Engineer: The target is arginine--tRNA ligase from a Gammaproteobacteria bacterium, possibly just one domain of it.
Target sequence: MYEITSKAINYPLILQEYALERSPHSLVHFIKDFSATFHSFYEQSPVLSENKVTSNSRLLITSITKLILKNSFKILNVKPLEKM
Starting binder: MSRKERERMRKIRLREAIIKALQQLYAPLTKVIEQLAAMPSAQNARLIRMRKRDRAEAEMVIKQLQKEVAELKAQ

Structure prediction before any mutation:
Amino acid sequence: MYEITSKAINYPLILQEYALERSPHSLVHFIKDFSATFHSFYEQSPVLSENKVTSNSRLLITSITKLILKNSFKILNVKPLEKM
Amino acid sequence: MSRKERERMRKIRLREAIIKALQQLYAPLTKVIEQLAAMPSAQNARLIRMRKRDRAEAEMVIKQLQKEVAELKAQ
Repeated sequence: MYEITSKAINYPLILQEYALERSPHSLVHFIKDFSATFHSFYEQSPVLSENKVTSNSRLLITSITKLILKNSFKILNVKPLEKM
Repeated sequence: MSRKERERMRKIRLREAIIKALQQLYAPLTKVIEQLAAMPSAQNARLIRMRKRDRAEAEMVIKQLQKEVAELKAQ
């Protein structure tokens, strides 16, 4: 089981908690941890165990990861600047 | 615009951004499920169940946030 998929499961709940402002640093922590986990996943060597199923799964996980990170940065850019 | 109105609009914008982010995950998660189903195995069956759970959780959060947006707009 890829560790990164275990962390992706929590994403909707982390975003919900962020919207409730109960854990204002939780999304940033998630992004840092998720990015590190993805880097480890991407660096794994498939030389002796590589097959078509594994390669397709890696491509899809990479696509989902890019979408999560892109959207997470967009969400972080929604700021309460109107309170100044 | 009052401080209260600015805060209300921020809460709406934030929730709408989150809803969009979660909606965008539905298509790639569905593709993962379809690819796994095309290659049946015990491991892939487990992964399918997990991906379906991921979609369902995202949908639940989307629905709750949509309700909150509607409530905020009605204030």

Analyst: Structures and binding effects alike are inferred by computation here; none has been observed in an experiment.

Engineer: The first substitution is methionine in place of Arg51, on the binder's second helix. Arg51 only lightly touches the target's Thr5 and Ile9. What happens to binding when the binder carries it?

Analyst: Binding probably deteriorates, and by a large margin. The model no longer finds a placement it trusts, so there are no new contacts to read. Methionine has no charge and little polarity, so losing arginine's polar end beside the target's Thr5 may be part of the cost. The starting design remains the current lead.

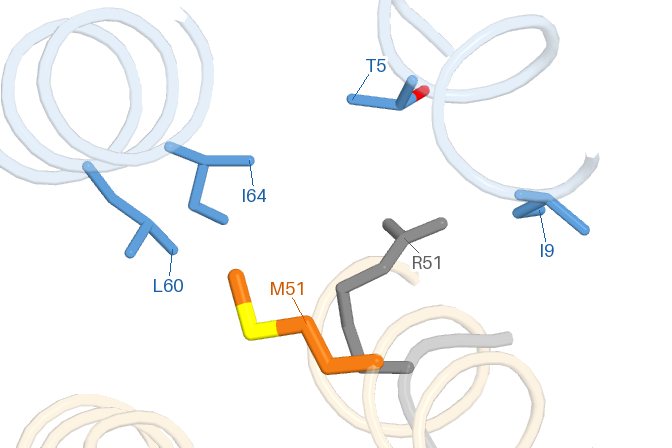
Close-up of methionine in place of the binder's Arg51, with the old side chain gray, the new one orange and the target's Thr5, Ile9, Leu60 and Ile64 blue. Throughout, dashed lines are the polar contacts of just the one model drawn; only those that persist from model to model count as bonds in the text.

Engineer: Next, phenylalanine in place of Ala17. This alanine is on the binder's first helix, in light contact with the target's Ile75 and Val78. In what direction, if any, would that move binding?

Analyst: Downward, by prediction, and plainly so. Again the model offers no dependable pose. Phenylalanine is much larger than alanine, so a likely reason is that there is too little room for it between the helix and the target. The starting design stays in the lead.

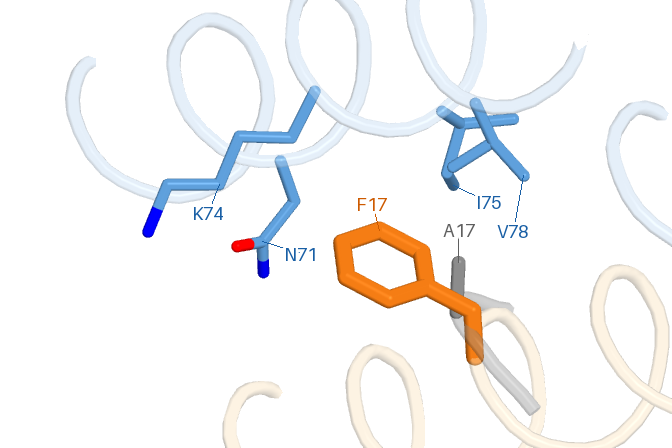
Close-up of phenylalanine in place of the binder's Ala17, with the target's Asn71, Lys74, Ile75 and Val78.

Engineer: Now two substitutions together: methionine in place of Leu14 and methionine in place of Leu47. Leu14, on helix one, sits against the target's Tyr18, Ala19 and Val78. Leu47, on helix two, rests on the target's Met1. Does the pair tighten or loosen the modelled complex?

Analyst: It loosens the complex, a plain predicted loss, and no reliable pose comes with it. All four side chains are greasy, so polarity doesn't explain the drop. This variant can't say which position matters more. The lead is unchanged.

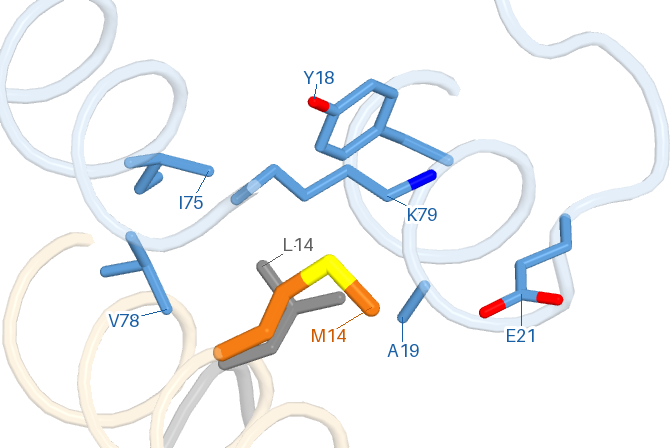
Close-up of methionine in place of the binder's Leu14, with the target's Tyr18, Ala19, Glu21, Ile75, Val78 and Lys79.

Engineer: Another pair: glutamine in place of Ile18 and histidine in place of Arg53. Ile18, on helix one, nestles against the target's Leu15, Ala19 and Ile75. Arg53, on helix two, has no steady contact with the target. Does predicted binding survive intact?

Analyst: No, it weakens greatly by prediction, and the model gives no pose to rely on. Glutamine is polar where isoleucine met mostly greasy target residues, which probably hurts, but histidine came along too and its share is unknown. The starting design is still the current lead.

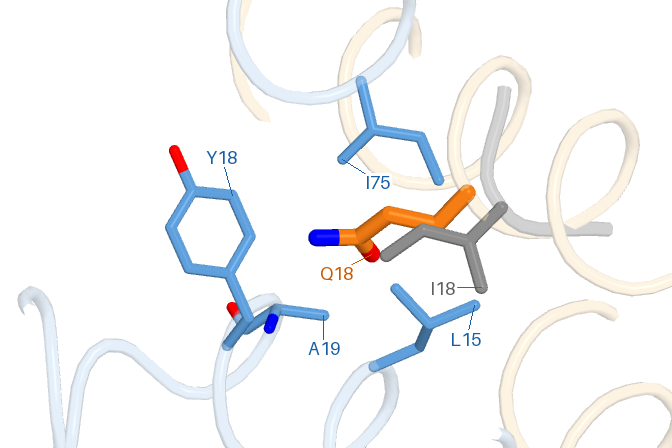
Close-up of glutamine in place of the binder's Ile18, the variant laid onto the earlier design's pose, with the target's Leu15, Tyr18, Ala19 and Ile75.

Engineer: Then lysine in place of Arg53, together with asparagine in place of Glu57. Arg53 still has no steady target contact, while Glu57, also on helix two, lies against the target's Leu13. What happens to binding with both?

Analyst: Binding probably improves, plainly. Yet the contacts don't explain it: Lys53 reaches nothing steadily, Asn57 only grazes the target's Pro12, and elsewhere Leu14 and Leu25 each give up a contact. Asparagine does remove a negative charge beside a greasy residue, which may help, but the two edits can't be separated. This variant becomes the current lead.

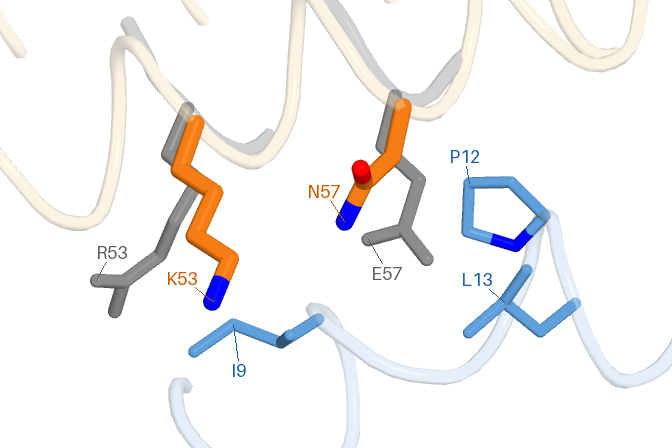
Close-up of asparagine in place of Glu57 and lysine in place of Arg53 on the binder, with the target's Ile9, Pro12 and Leu13.

Engineer: On that lead, take glutamate in place of Arg10 with methionine in place of Leu14, both on helix one. Arg10 forms a salt bridge with the target's Glu21 and lies along its Lys79; Leu14 touches the target's Tyr18 and Val78. In what direction would this move binding?

Analyst: Downward, plainly, in the predictions. Glu10 keeps the Lys79 contact but loses the salt bridge, and Met14 keeps both of leucine's neighbours. Glu10 now has the same charge as the target's Glu21, a plausible penalty, though the methionine may also contribute. The lead stands.

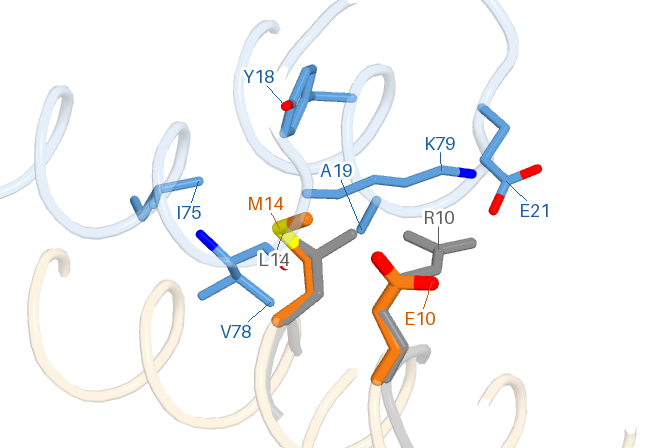
Close-up of methionine in place of Leu14 and glutamate in place of Arg10 on the binder, with the target's Tyr18, Ala19, Glu21, Ile75, Val78 and Lys79.

Engineer: What about serine in place of Ala38, near the end of helix one? The alanine has no steady contact with the target. Does the substitution tighten or loosen the computed complex?

Analyst: Neither; the modelled complex holds level. Ser38 has no steady target contact either. A small side chain replaces another small one away from the target, so little change is unsurprising. The lead isn't replaced.

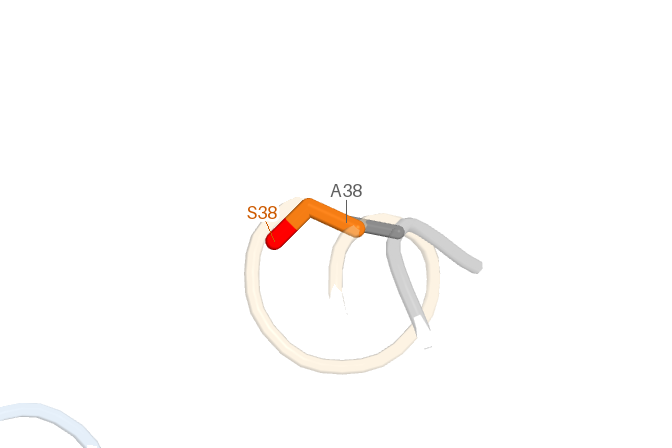
Close-up of serine in place of the binder's Ala38, with no target residue near enough to be drawn.

Engineer: Now methionine in place of Leu14 by itself. In the current lead, Leu14 lies against the target's Tyr18 and Val78. Does predicted binding survive that intact?

Analyst: No, it weakens plainly by prediction. Met14 meets the same two residues, and the binder's Leu25 even gains the target's Ile68, so the contacts don't account for the loss. Methionine is more flexible than leucine, which may be the cost. This also shows that the Leu14 substitution is enough on its own to lower predicted binding. The lead is kept.

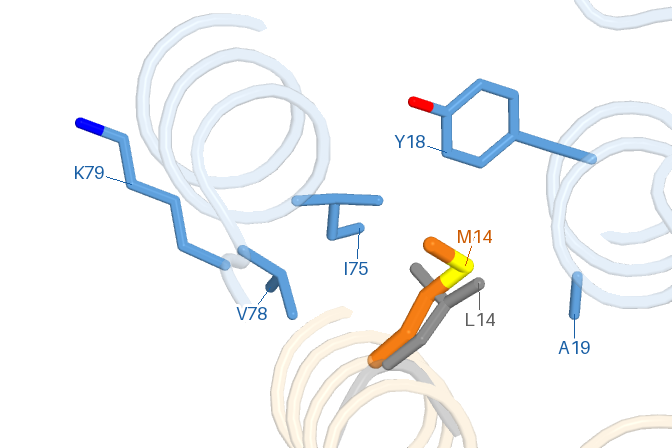
Close-up of methionine in place of the binder's Leu14, with the target's Tyr18, Ala19, Ile75, Val78 and Lys79.

Engineer: Back to helix two, with tyrosine in place of Leu47. In the current lead this leucine has no steady target contact. What happens to binding?

Analyst: Binding probably stays level. Tyr47 brushes the target's Tyr2 and does little more. So light a contact is unlikely to add much, even between two aromatic rings. The lead carries on unchanged.

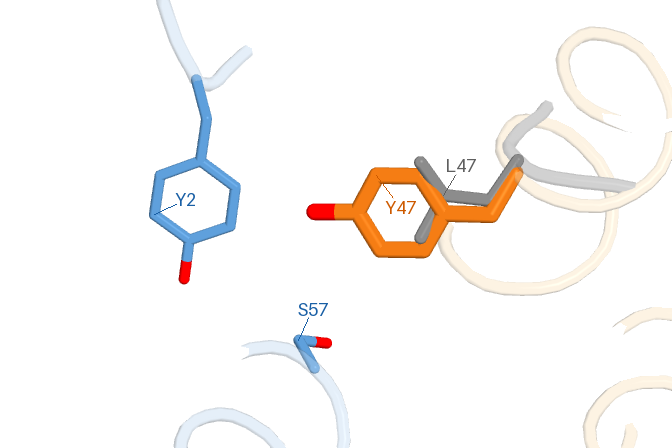
Close-up of tyrosine in place of the binder's Leu47, the old binder laid onto the new pose, with the target's Tyr2 and Ser57.

Engineer: Next, aspartate in place of Ala17 on helix one, paired with asparagine in place of Ala58 on helix two. Ala17 lightly touches the target's Ile75 and Val78, and Ala58 lightly touches its Pro12. In what direction would the pair move binding?

Analyst: No direction; predicted binding stays put. Asp17 keeps its neighbours and adds a light touch on the target's Lys74, while Asn58 still grazes Pro12. The binder's Leu14 also gains Ala19. Aspartate's charge is opposite to that of Lys74, which may offset the cost of a polar group there, but the pair is only known together. The lead remains.

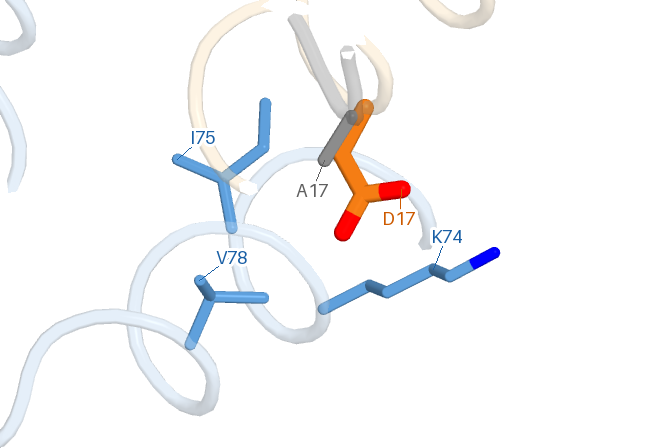
Close-up of aspartate in place of the binder's Ala17, with the target's Lys74, Ile75 and Val78.

Engineer: Consider arginine in place of Lys11 on helix one, where the lysine lightly touches the target's Glu21. Does it tighten or loosen the modelled complex?

Analyst: Neither; it is predicted to hold level. Arg11 makes the same light contact with Glu21. Both side chains are positive, so the pairing with a negative residue is probably much the same. No new lead here.

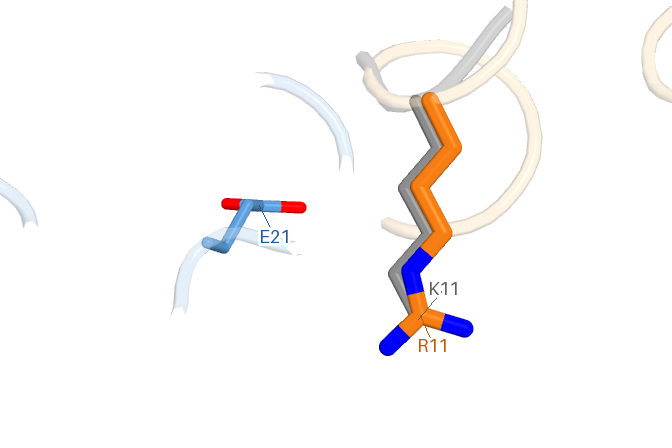
Close-up of arginine in place of the binder's Lys11, with the target's Glu21.

Engineer: Another pair on helix one: serine in place of Arg10 and asparagine in place of Ala21. Arg10 has its salt bridge to the target's Glu21 and its contact with Lys79; Ala21 sits against the target's Asn71. Does predicted binding come through intact?

Analyst: No, it weakens by a large margin in the predictions. Ser10 is left with a light touch on Lys79. Asn21 gains hydrogen bonds to the target's Tyr11 and to the backbone of Asn71, and also meets Ile75. Those gains don't fit the loss. Serine is too short to replace arginine's reach, which may matter, but the blame can't be divided. The lead is retained.

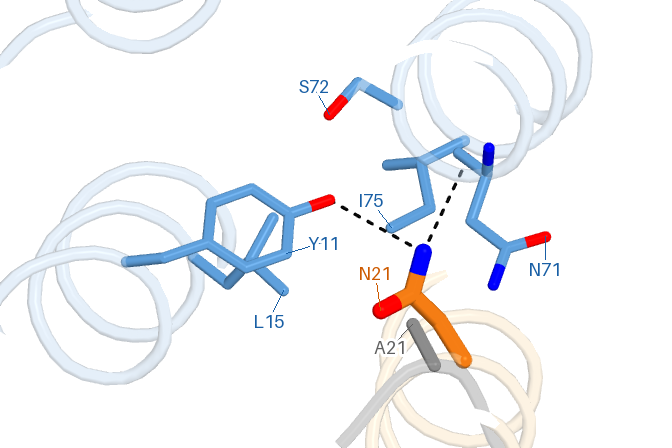
Close-up of asparagine in place of the binder's Ala21, with the target's Tyr11, Leu15, Asn71, Ser72 and Ile75.

Engineer: Take leucine in place of Pro28, on helix one. The proline rests on the target's Ile64. What happens to binding with leucine there?

Analyst: Binding probably improves, plainly. Leu28 meets the target's Ser63, Ile64 and Leu67, though the binder's Leu25 lets go of Tyr11. A larger greasy side chain probably suits the greasy Ile64 and Leu67. This variant is the new current lead.

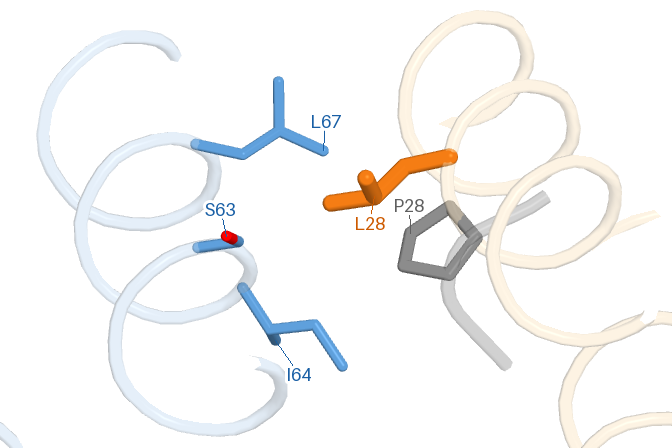
Close-up of leucine in place of the binder's Pro28, with the target's Ser63, Ile64 and Leu67.

Engineer: Return to position 10, now with tyrosine in place of Arg10 alone. The arginine holds its salt bridge to the target's Glu21 and lies against Lys79 and Pro80. In what direction would that move binding?

Analyst: None; predicted binding stays where it is. Tyr10 gives up the salt bridge but touches the target's Val78, Lys79 and Pro80. Its large aromatic surface may make up for the lost charge pairing. The lead doesn't change.

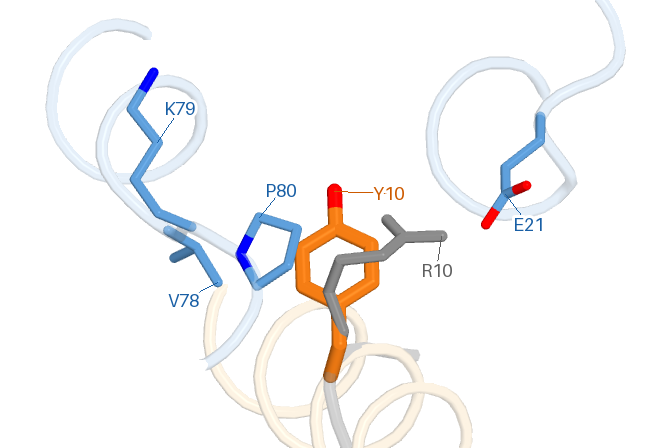
Close-up of tyrosine in place of the binder's Arg10, with the target's Glu21, Val78, Lys79 and Pro80.

Engineer: On helix two, try asparagine in place of Asp54, which lies against the target's Ile9. Does it tighten or loosen the computed complex?

Analyst: It tightens the complex, a plain predicted gain. Asn54 keeps Ile9, adds Ala8 and hydrogen-bonds to Ala8's backbone. That new bond, made without a negative charge, is a likely reason. Elsewhere the binder's Leu22 regains Tyr11, and Leu29 and Val32 both reach Ile64. This variant takes over as the current lead.

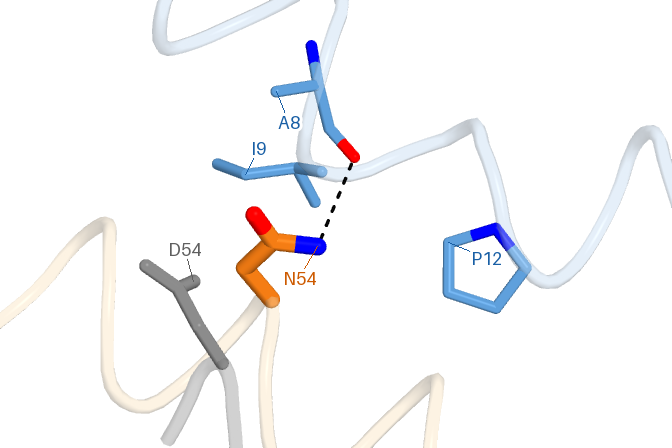
Close-up of asparagine in place of the binder's Asp54, with the target's Ala8, Ile9 and Pro12.

Engineer: And glutamate in place of Gln35, toward the end of helix one, where the glutamine sits against the target's Leu60? Does predicted binding survive?

Analyst: Yes, intact, but no better. Glu35 keeps Leu60, and the binder's Arg10 gains Lys79. Leu60 offers no charge for glutamate to pair with, so a level result is reasonable. The lead stays as it was.

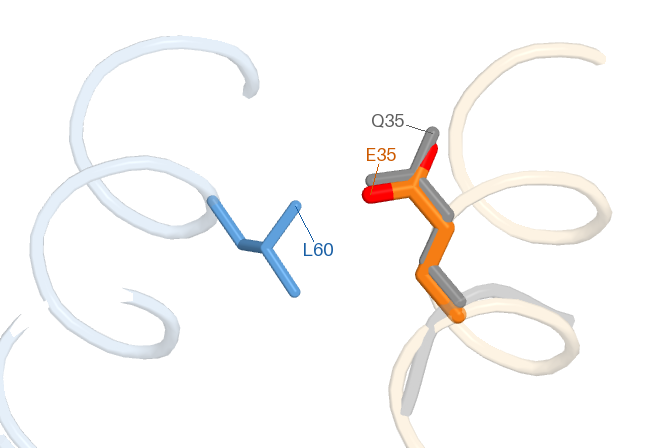
Close-up of glutamate in place of the binder's Gln35, with the target's Leu60.

Engineer: Which design comes out best overall?

Analyst: The one carrying Leu28, Lys53, Asn54 and Asn57. Its predicted binding is far better than the starting design's, and its modelled interface is confident.
Final binder: MSRKERERMRKIRLREAIIKALQQLYALLTKVIEQLAAMPSAQNARLIRMRKKNRANAEMVIKQLQKEVAELKAQ

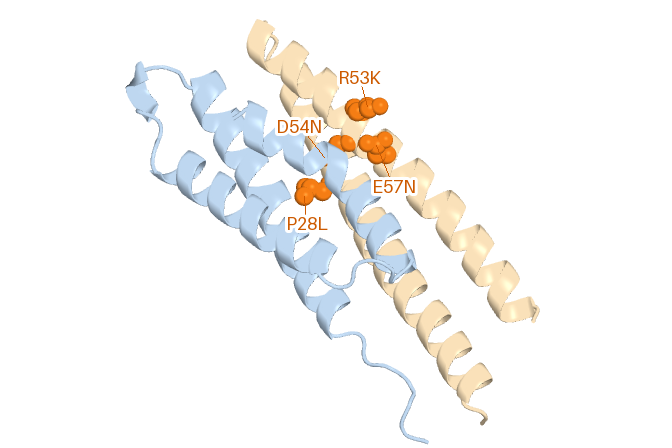
The whole final complex, target pale blue and binder pale orange, with the side chains that differ from the start as orange spheres.

Engineer: So what does this target want from a binder?

Analyst: The predictions favor a greasy stripe along helix one: Leu14, Ile18, Leu22, Leu25, Leu28, Leu29 and Val32, set against target residues such as Tyr11, Leu15, Leu60, Ile64 and Ile75. Keep leucine at 14, since methionine alone costs predicted binding, and leucine rather than proline at 28. Glutamine at 18 looks unwise, though it was only modelled alongside histidine at 53.

Engineer: And the less greasy positions?

Analyst: On helix two, the predictions favor asparagine at 54, bonded to the backbone of the target's Ala8. Asn57 makes a similar bond to the backbone of Ile9 in the final model, but its benefit can't be split from that of Lys53. Keep Arg51, which hydrogen-bonds to the target's Thr5 there; methionine is predicted to be much worse. At 10, arginine and tyrosine look equally good, while glutamate and serine appear only in weaker pairs.

Engineer: What should be avoided?

Analyst: Bulk at 17, where phenylalanine lowers predicted binding, while aspartate, paired with Asn58, holds level. Be wary of asparagine at 21, despite its extra hydrogen bonds, because its pair with Ser10 does very poorly. Positions 11, 35 and 38 tolerate the modest changes modelled, as 47 does tyrosine, so they offer freedom more than gain.